# Antibody substitutions against the YcgL domain-containing protein CMD83_09455

The target is the YcgL domain-containing protein CMD83_09455 from Gammaproteobacteria.

Target sequence: MSPIVCNVFKGNRKADTYLYVDKREGIARVPPELLGLMGELELALTFVLTPDRTLAREDPAVVVANIETTGYHLQLPPVDEQGQPDR

Starting antibody Fv, each chain numbered sequentially: VH: EVQLVQSGAEVKKPGSSVKVSCKASGGTFSDNPMSWVRQAPGQGLEWMGGISPRFGFINYAQKFQGRVTITADESTSTAYMELSSLRSEDTAVYYCARLVERIGPGGNSIVSWGQGTLVTVSS VL: NFMLTQPHSVSESPGKTVTISCTRSSGSIRDHNLYWYQQRPGSAPTTVIYRYSYRPSGVPDRFSGSIDSSSNSASLTISGLKTEDEADYYCQSYDDSNEAWVFGGGTKLTVL

Predicted structure:
Amino acid sequence: MSPIVCNVFKGNRKADTYLYVDKREGIARVPPELLGLMGELELALTFVLTPDRTLAREDPAVVVANIETTGYHLQLPPVDEQGQPDR
Amino acid sequence: EVQLVQSGAEVKKPGSSVKVSCKASGGTFSDNPMSWVRQAPGQGLEWMGGISPRFGFINYAQKFQGRVTITADESTSTAYMELSSLRSEDTAVYYCARLVERIGPGGNSIVSWGQGTLVTVSS
Amino acid sequence: NFMLTQPHSVSESPGKTVTISCTRSSGSIRDHNLYWYQQRPGSAPTTVIYRYSYRPSGVPDRFSGSIDSSSNSASLTISGLKTEDEADYYCQSYDDSNEAWVFGGGTKLTVL
Repeated sequence: MSPIVCNVFKGNRKADTYLYVDKREGIARVPPELLGLMGELELALTFVLTPDRTLAREDPAVVVANIETTGYHLQLPPVDEQGQPDR
Repeated sequence: EVQLVQSGAEVKKPGSSVKVSCKASGGTFSDNPMSWVRQAPGQGLEWMGGISPRFGFINYAQKFQGRVTITADESTSTAYMELSSLRSEDTAVYYCARLVERIGPGGNSIVSWGQGTLVTVSS
Repeated sequence: NFMLTQPHSVSESPGKTVTISCTRSSGSIRDHNLYWYQQRPGSAPTTVIYRYSYRPSGVPDRFSGSIDSSSNSASLTISGLKTEDEADYYCQSYDDSNEAWVFGGGTKLTVL
């Protein structure tokens, strides 16, 4: 399995929301509606992603699968048991 | 508009350790990597390592692997770099630096540098 | 994994133009965004160019950046040189494979 060089973006309209893409493909398969909701993108991180790479809040195997299948992975803010933002 | 403020100058003996702090104000501390860069007198810039607290990553330059420890405290928006087993060649100014890179039309990128911390290692 | 090579020093008279090169040893100069920093003596570096050719707010338009894929290099050009431009200049990029910053060796600009 080949590693993914992953770009992670944050948008200025959505707190604690991150968009993971393959750097080579970029945002080409990200829905325009989602890009609009995120606003101006800021590059938060570039790293080498494998299914075994430990991530603080995400399952690396799920991130890989979403990028490969859909072209991106969206990390949403954590929520409490009633679906409220856990900030 | 991010400001990075570092701890003050230190004088250390060989074999000891130093821990330099870098407090960020303005902007979001955890979302962007914080790098540590040093500069020996009359020399160029040398990357030591960096931390991305939101994503759980810490990276060290191979030269410093085993001697440097980089940590962060999100509650105080402060990053730390600790260098152990100090030698005279570790005498340098140590900087923290933060890159915010924006993508797309009208996006700006900003690199903020701390003021630097002089660490002098002498007998 | 790769090096960024800069000339050790350059010099030029006030009002003239100087160009500082930054050559990448392996892989493409386009593989990751490239930055230029100015460092005056006793001061922290400041950014004068980001993403190859863009200027941060407050940087005069006499500073410009470019790339040349055929020589695998980036260039910082300073026109209308002023004595205040006398400084060290560094290029910087990112090594994806090692997740590391890479600096050029630096160039001392003397304005005579």

All structures and binding outcomes here are computed predictions, not laboratory measurements.

## 1. Light H32N

Light His32, in CDR-L1, hydrogen-bonds to target Lys23 and rests against target Thr46. What happens when it becomes asparagine?

Predicted affinity rises. Light Asn32 only grazes target Lys23, so the contacts do not explain the gain. This mutant becomes the template, the design that the next mutant is built on and compared with.

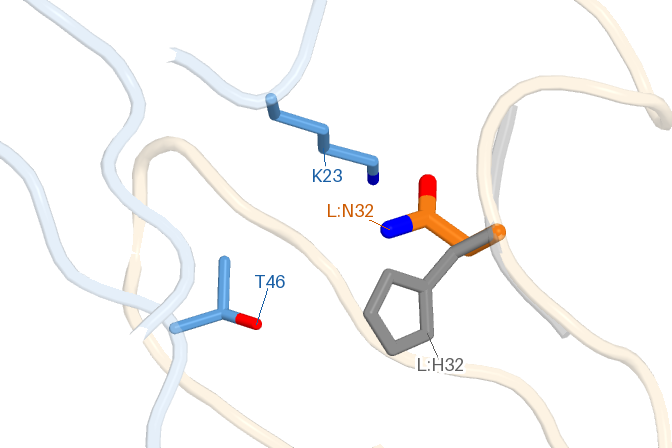
Light H32N beside target Lys23 and Thr46, with the old side chain gray, the new one orange and target residues blue. Here and below, any dashes link polar atoms that lie close in one sampled model; the discussion ignores those that don't recur across predictions.

## 2. Heavy R54E

Heavy Arg54, in CDR-H2, forms a salt bridge with target Asp16, touches and hydrogen-bonds to target Tyr18, and lies near target Arg57. What does reversing its charge do?

The substitution is computed to be favorable and is kept. Heavy Glu54 lies against target Tyr18 and Arg57, forms salt bridges with target Arg57 and Arg87, and hydrogen-bonds to target Gln75. Turning repulsion into attraction probably outweighs the lost pairing with the aspartate.

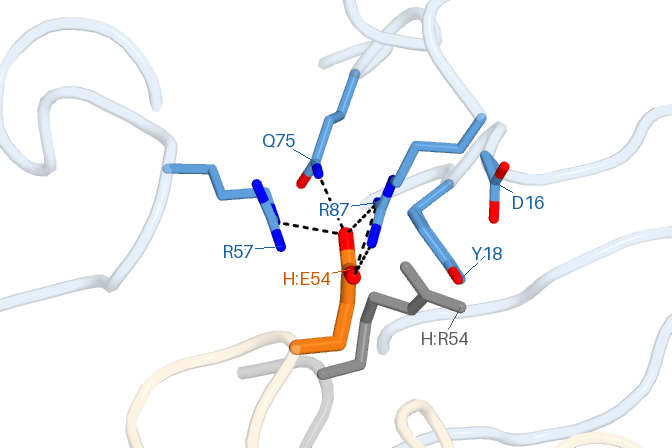
Heavy R54E among target Asp16, Tyr18, Arg57, Gln75 and Arg87.

## 3. Heavy F57Y

Heavy Phe57, in CDR-H2, contacts target Leu45, Phe47, Arg53 and Leu55. How does an added hydroxyl fare?

It is predicted to improve binding, and the template takes the tyrosine. The ring retains only its contacts with target Leu45 and Phe47, while light Glu99 now settles against target Val48. The benefit may come from a small shift in the neighboring fit.

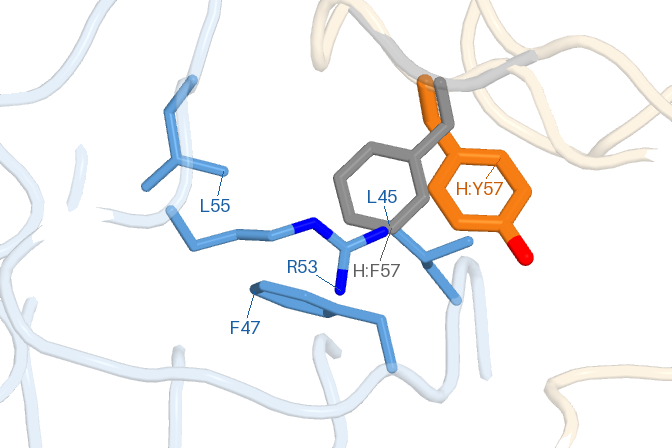
Heavy F57Y with target Leu45, Phe47, Arg53 and Leu55.

## 4. Light E99D

Light Glu99, in CDR-L3, lies along target Phe47 and Val48, hydrogen-bonds to the latter's backbone and forms a salt bridge with target Arg53. What if the acid is one carbon shorter?

Predicted affinity falls sharply. The mutant cannot be placed reliably on the target, so its contacts are unknown. Aspartate may lack the reach to serve both polar partners.

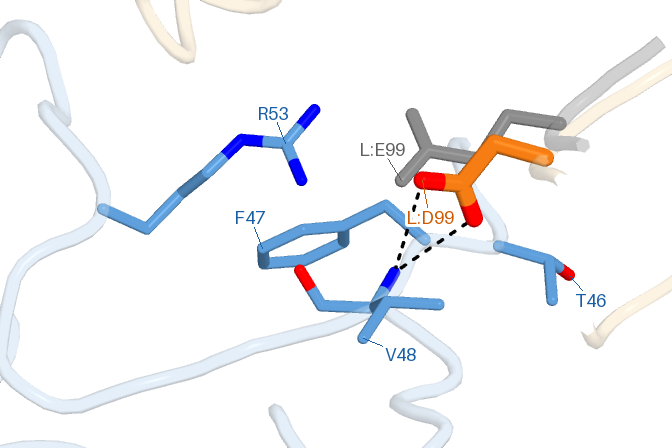
Light E99D with target Thr46, Phe47, Val48 and Arg53.

## 5. Heavy P33Y

Heavy Pro33, in CDR-H1, just brushes target Ala44 and Leu45. What does an aromatic side chain do here?

The change is computed to be unfavorable. Tyrosine makes the same faint contacts, which leaves the cause unclear, though proline may help hold the loop's shape.

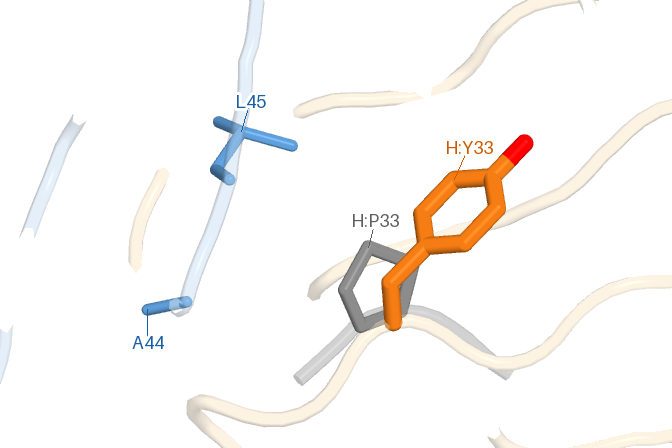
Heavy P33Y next to target Ala44 and Leu45.

## 6. Heavy D31W

Heavy Asp31, in CDR-H1, sits against target Lys10 and Tyr18, with a salt bridge to the first and a hydrogen bond to the second. How does tryptophan compare?

It is predicted to impair binding severely. Heavy Trp31 still touches the lysine but makes neither polar link. Heavy Asn32 also loses its hydrogen bond to target Glu42, and heavy Glu54 parts from target Arg57. Lost charge and added bulk probably both contribute.

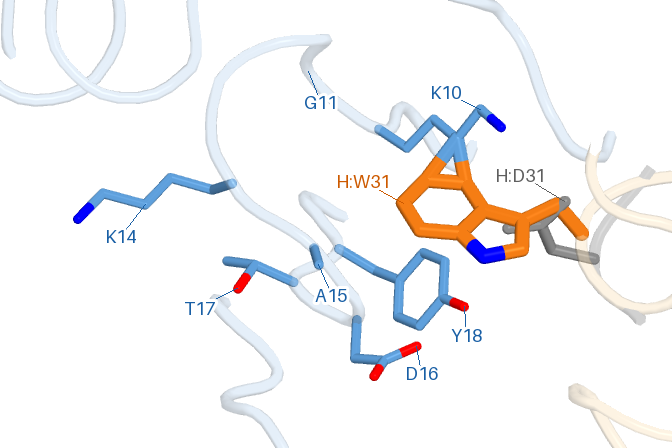
Heavy D31W with target residues including Lys10, Asp16 and Tyr18.

## 7. Light Y94P

Light Tyr94, in CDR-L3, leans on target Thr46 and hydrogen-bonds to its backbone. What follows when proline replaces it?

The result is a large fall in predicted affinity. Proline has no lasting contact with the target, and light Asp96 leaves target Val5. The tyrosine's ring and hydroxyl likely anchor this loop, which proline may also distort.

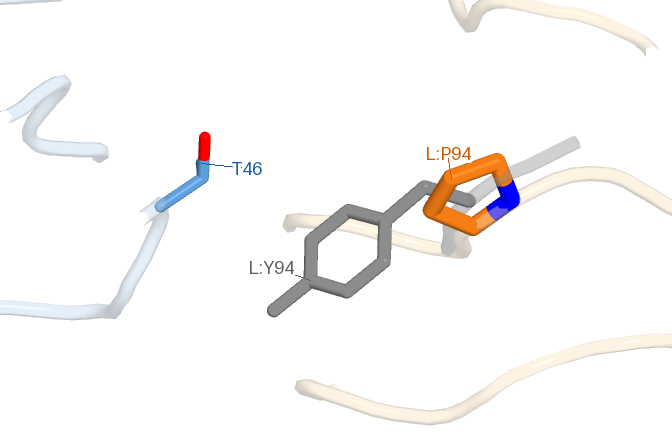
Light Y94P near target Thr46.

## 8. Heavy E54R

Heavy Glu54 engages target Tyr18, Arg57, Gln75 and Arg87, while lying near the like charge of target Asp16. What does a return to arginine do in the current template?

The reversal is computed to be strongly unfavorable. Heavy Arg54 pairs with target Asp16 and hydrogen-bonds to target Tyr18, but again sits close to target Arg57. The target's arginines seem to matter more here than its aspartate.

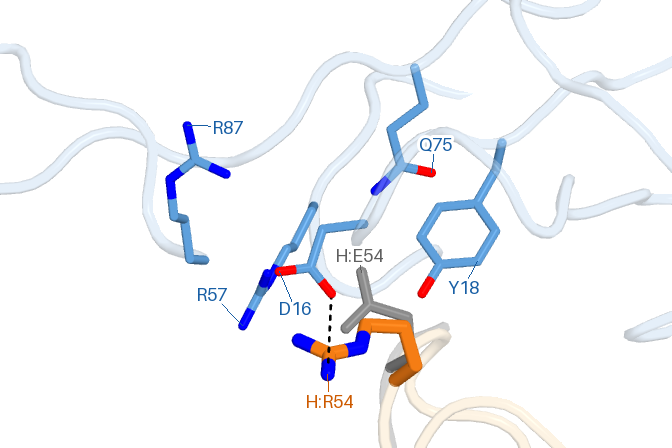
Heavy E54R among target Asp16, Tyr18, Arg57, Gln75 and Arg87.

## 9. Heavy F55Y

Heavy Phe55, in CDR-H2, nestles among target Val8, Tyr18, Tyr20, Ala44 and Leu45, and shares a backbone hydrogen bond with target Ala56. What is the effect of a hydroxyl on this ring?

Predicted affinity falls steeply, and no dependable bound structure emerges. This largely nonpolar pocket on the target's strands probably offers the hydroxyl neither room nor a suitable partner.

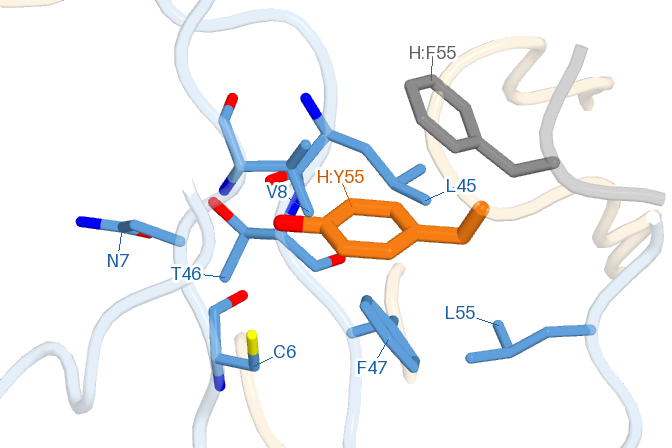
Heavy F55Y laid onto the template's pose, with target residues including Val8, Leu45, Phe47 and Leu55.

## 10. Heavy E54K

The template's heavy Glu54 forms salt bridges with target Arg57 and Arg87 and a hydrogen bond with target Gln75. How does lysine fare in its place?

Lysine is predicted to impair binding, though less than arginine. It pairs with target Asp16 and touches target Tyr18, but the glutamate's polar links are gone, and heavy Asp31 now lies near the like charge of target Asp16. Both basic mutants suggest that this site prefers an acid.

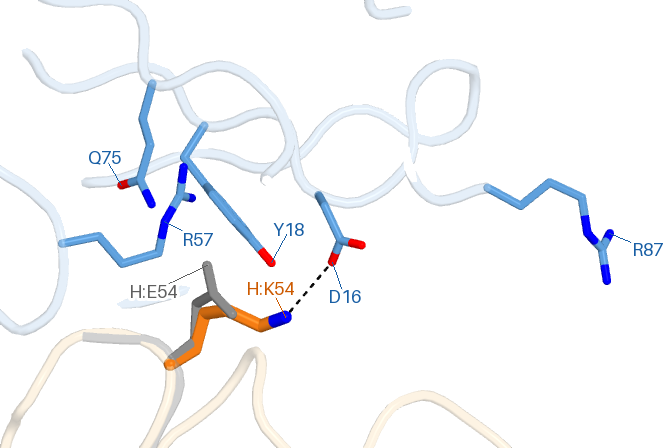
Heavy E54K with target Asp16, Tyr18, Arg57, Gln75 and Arg87.

## 11. Heavy G56W

Heavy Gly56, in CDR-H2, makes only glancing contact with target Ala56. What happens when it gains a large side chain?

Tryptophan is computed to be highly unfavorable. It presses on the alanine, but heavy Asp31 loses its hold on target Tyr18, and heavy Asn32 its hydrogen bond to target Glu42. The bulk may push CDR-H1 out of position.

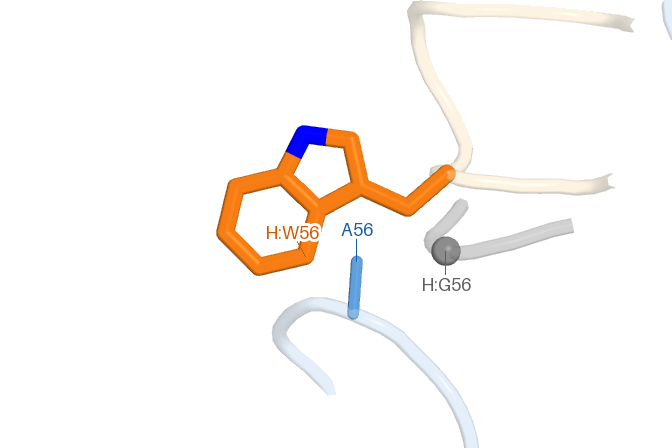
Heavy G56W beside target Ala56.

## 12. Light Y94R

Light Tyr94 holds target Thr46 through packing and a hydrogen bond to the backbone. How does arginine, another hydrogen-bond donor, compare?

Predicted affinity falls, though less than with proline. Light Arg94 only skims target Leu43 and Thr46. Light Asp96 trades target Val5 for Thr46, and heavy Glu54 loses its packing with target Arg57 and its hydrogen bond to target Gln75. A flexible donor apparently cannot reproduce the tyrosine's fit.

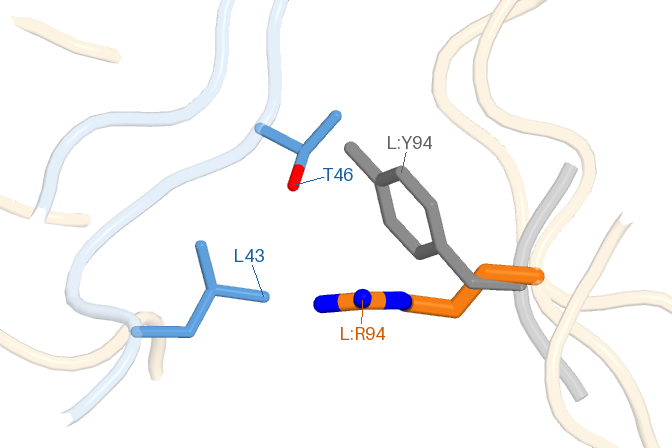
Light Y94R with target Leu43 and Thr46.

## 13. Heavy D31N

Heavy Asp31 pairs with target Lys10 and hydrogen-bonds to target Tyr18. What if it keeps its size but becomes neutral?

This mutant is predicted to impair binding, though less than the tryptophan mutant. Heavy Asn31 scarcely reaches the lysine, and heavy Glu54 loosens its contacts with target Arg57 and Gln75 while gaining a hydrogen bond to target Tyr18. With size nearly unchanged, the missing charge is the likely cause.

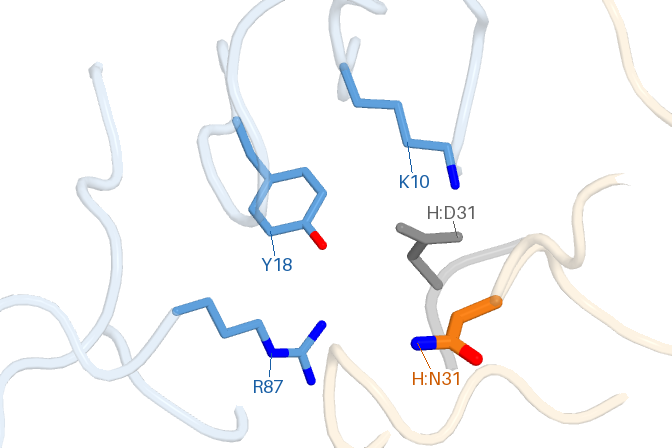
Heavy D31N with target Lys10, Tyr18 and Arg87.

## 14. Heavy S52V + I103V

Heavy Ser52, in CDR-H2, has no stable target contact. Heavy Ile103, in CDR-H3, rests on target Phe9 and Leu41 and shares a backbone hydrogen bond with that leucine. What does valine at both positions do?

Predicted affinity rises, and both substitutions enter the template. Heavy Val52 brushes target Ala44 and Leu45, while heavy Val103 keeps the isoleucine's contacts. Heavy Asn32 and Val100 lose theirs with target Glu42. The nonpolar fit may be better, but neither substitution can be credited alone.

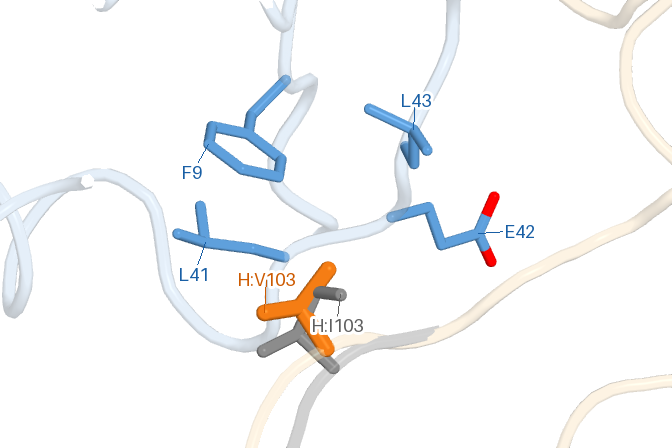
Heavy I103V with target Phe9, Leu41, Glu42 and Leu43.

## 15. Light S97I

Light Ser97, in CDR-L3, lightly touches target Val48. What does a branched, nonpolar side chain do here?

Predicted affinity is essentially unchanged, and the template keeps serine. Isoleucine only grazes target Val5 and Val48, probably burying too little surface to matter.

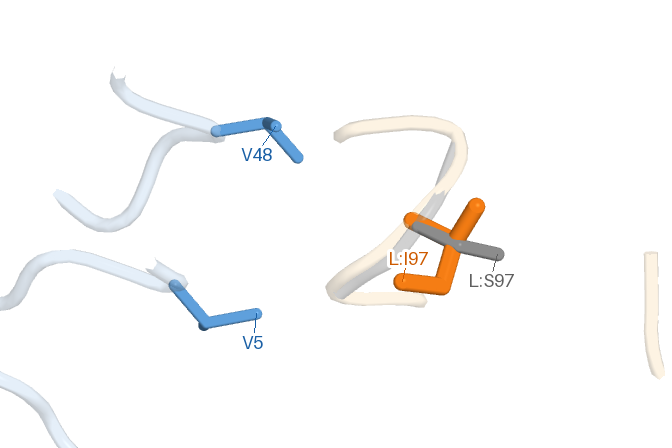
Light S97I near target Val5 and Val48.

## What the target wants from a binder

The best design is mutant 14, carrying light H32N and heavy S52V + R54E + F57Y + I103V. Its predicted binding is far better than the starting antibody's, and its interface is modelled with confidence.

Final sequence: VH: EVQLVQSGAEVKKPGSSVKVSCKASGGTFSDNPMSWVRQAPGQGLEWMGGIVPEFGYINYAQKFQGRVTITADESTSTAYMELSSLRSEDTAVYYCARLVERVGPGGNSIVSWGQGTLVTVSS VL: NFMLTQPHSVSESPGKTVTISCTRSSGSIRDNNLYWYQQRPGSAPTTVIYRYSYRPSGVPDRFSGSIDSSSNSASLTISGLKTEDEADYYCQSYDDSNEAWVFGGGTKLTVL

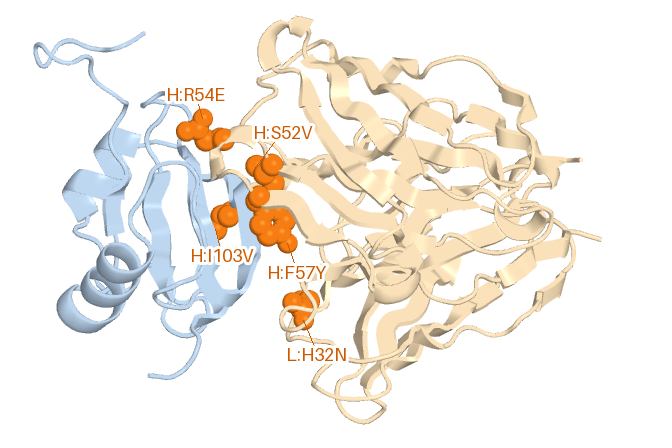
The final complex, with the target pale blue, the antibody pale orange and side chains that differ from the start as orange spheres.

The predictions favor acids facing the target's basic residues: heavy Asp31 at target Lys10, heavy Glu54 at target Arg57, and light Glu99, with its full length, at target Arg53. They also favor particular aromatics: heavy Phe55 in the pocket around target Val8, heavy Tyr57 on target Leu45 and Phe47, and light Tyr94 at target Thr46.

In the final model, heavy Glu101 and Val103 pair backbone to backbone with target Leu43 and Leu41. Heavy Arg102 forms salt bridges with target Glu40 and Glu42, as does light Asp96 with target Lys23, though no mutant tests either position.

The predictions disfavor a positive charge at heavy 54, loss of the acid at heavy 31, a shorter acid at light 99, a hydroxyl on heavy Phe55, proline or arginine at light 94, and large aromatics in place of heavy Pro33 or Gly56.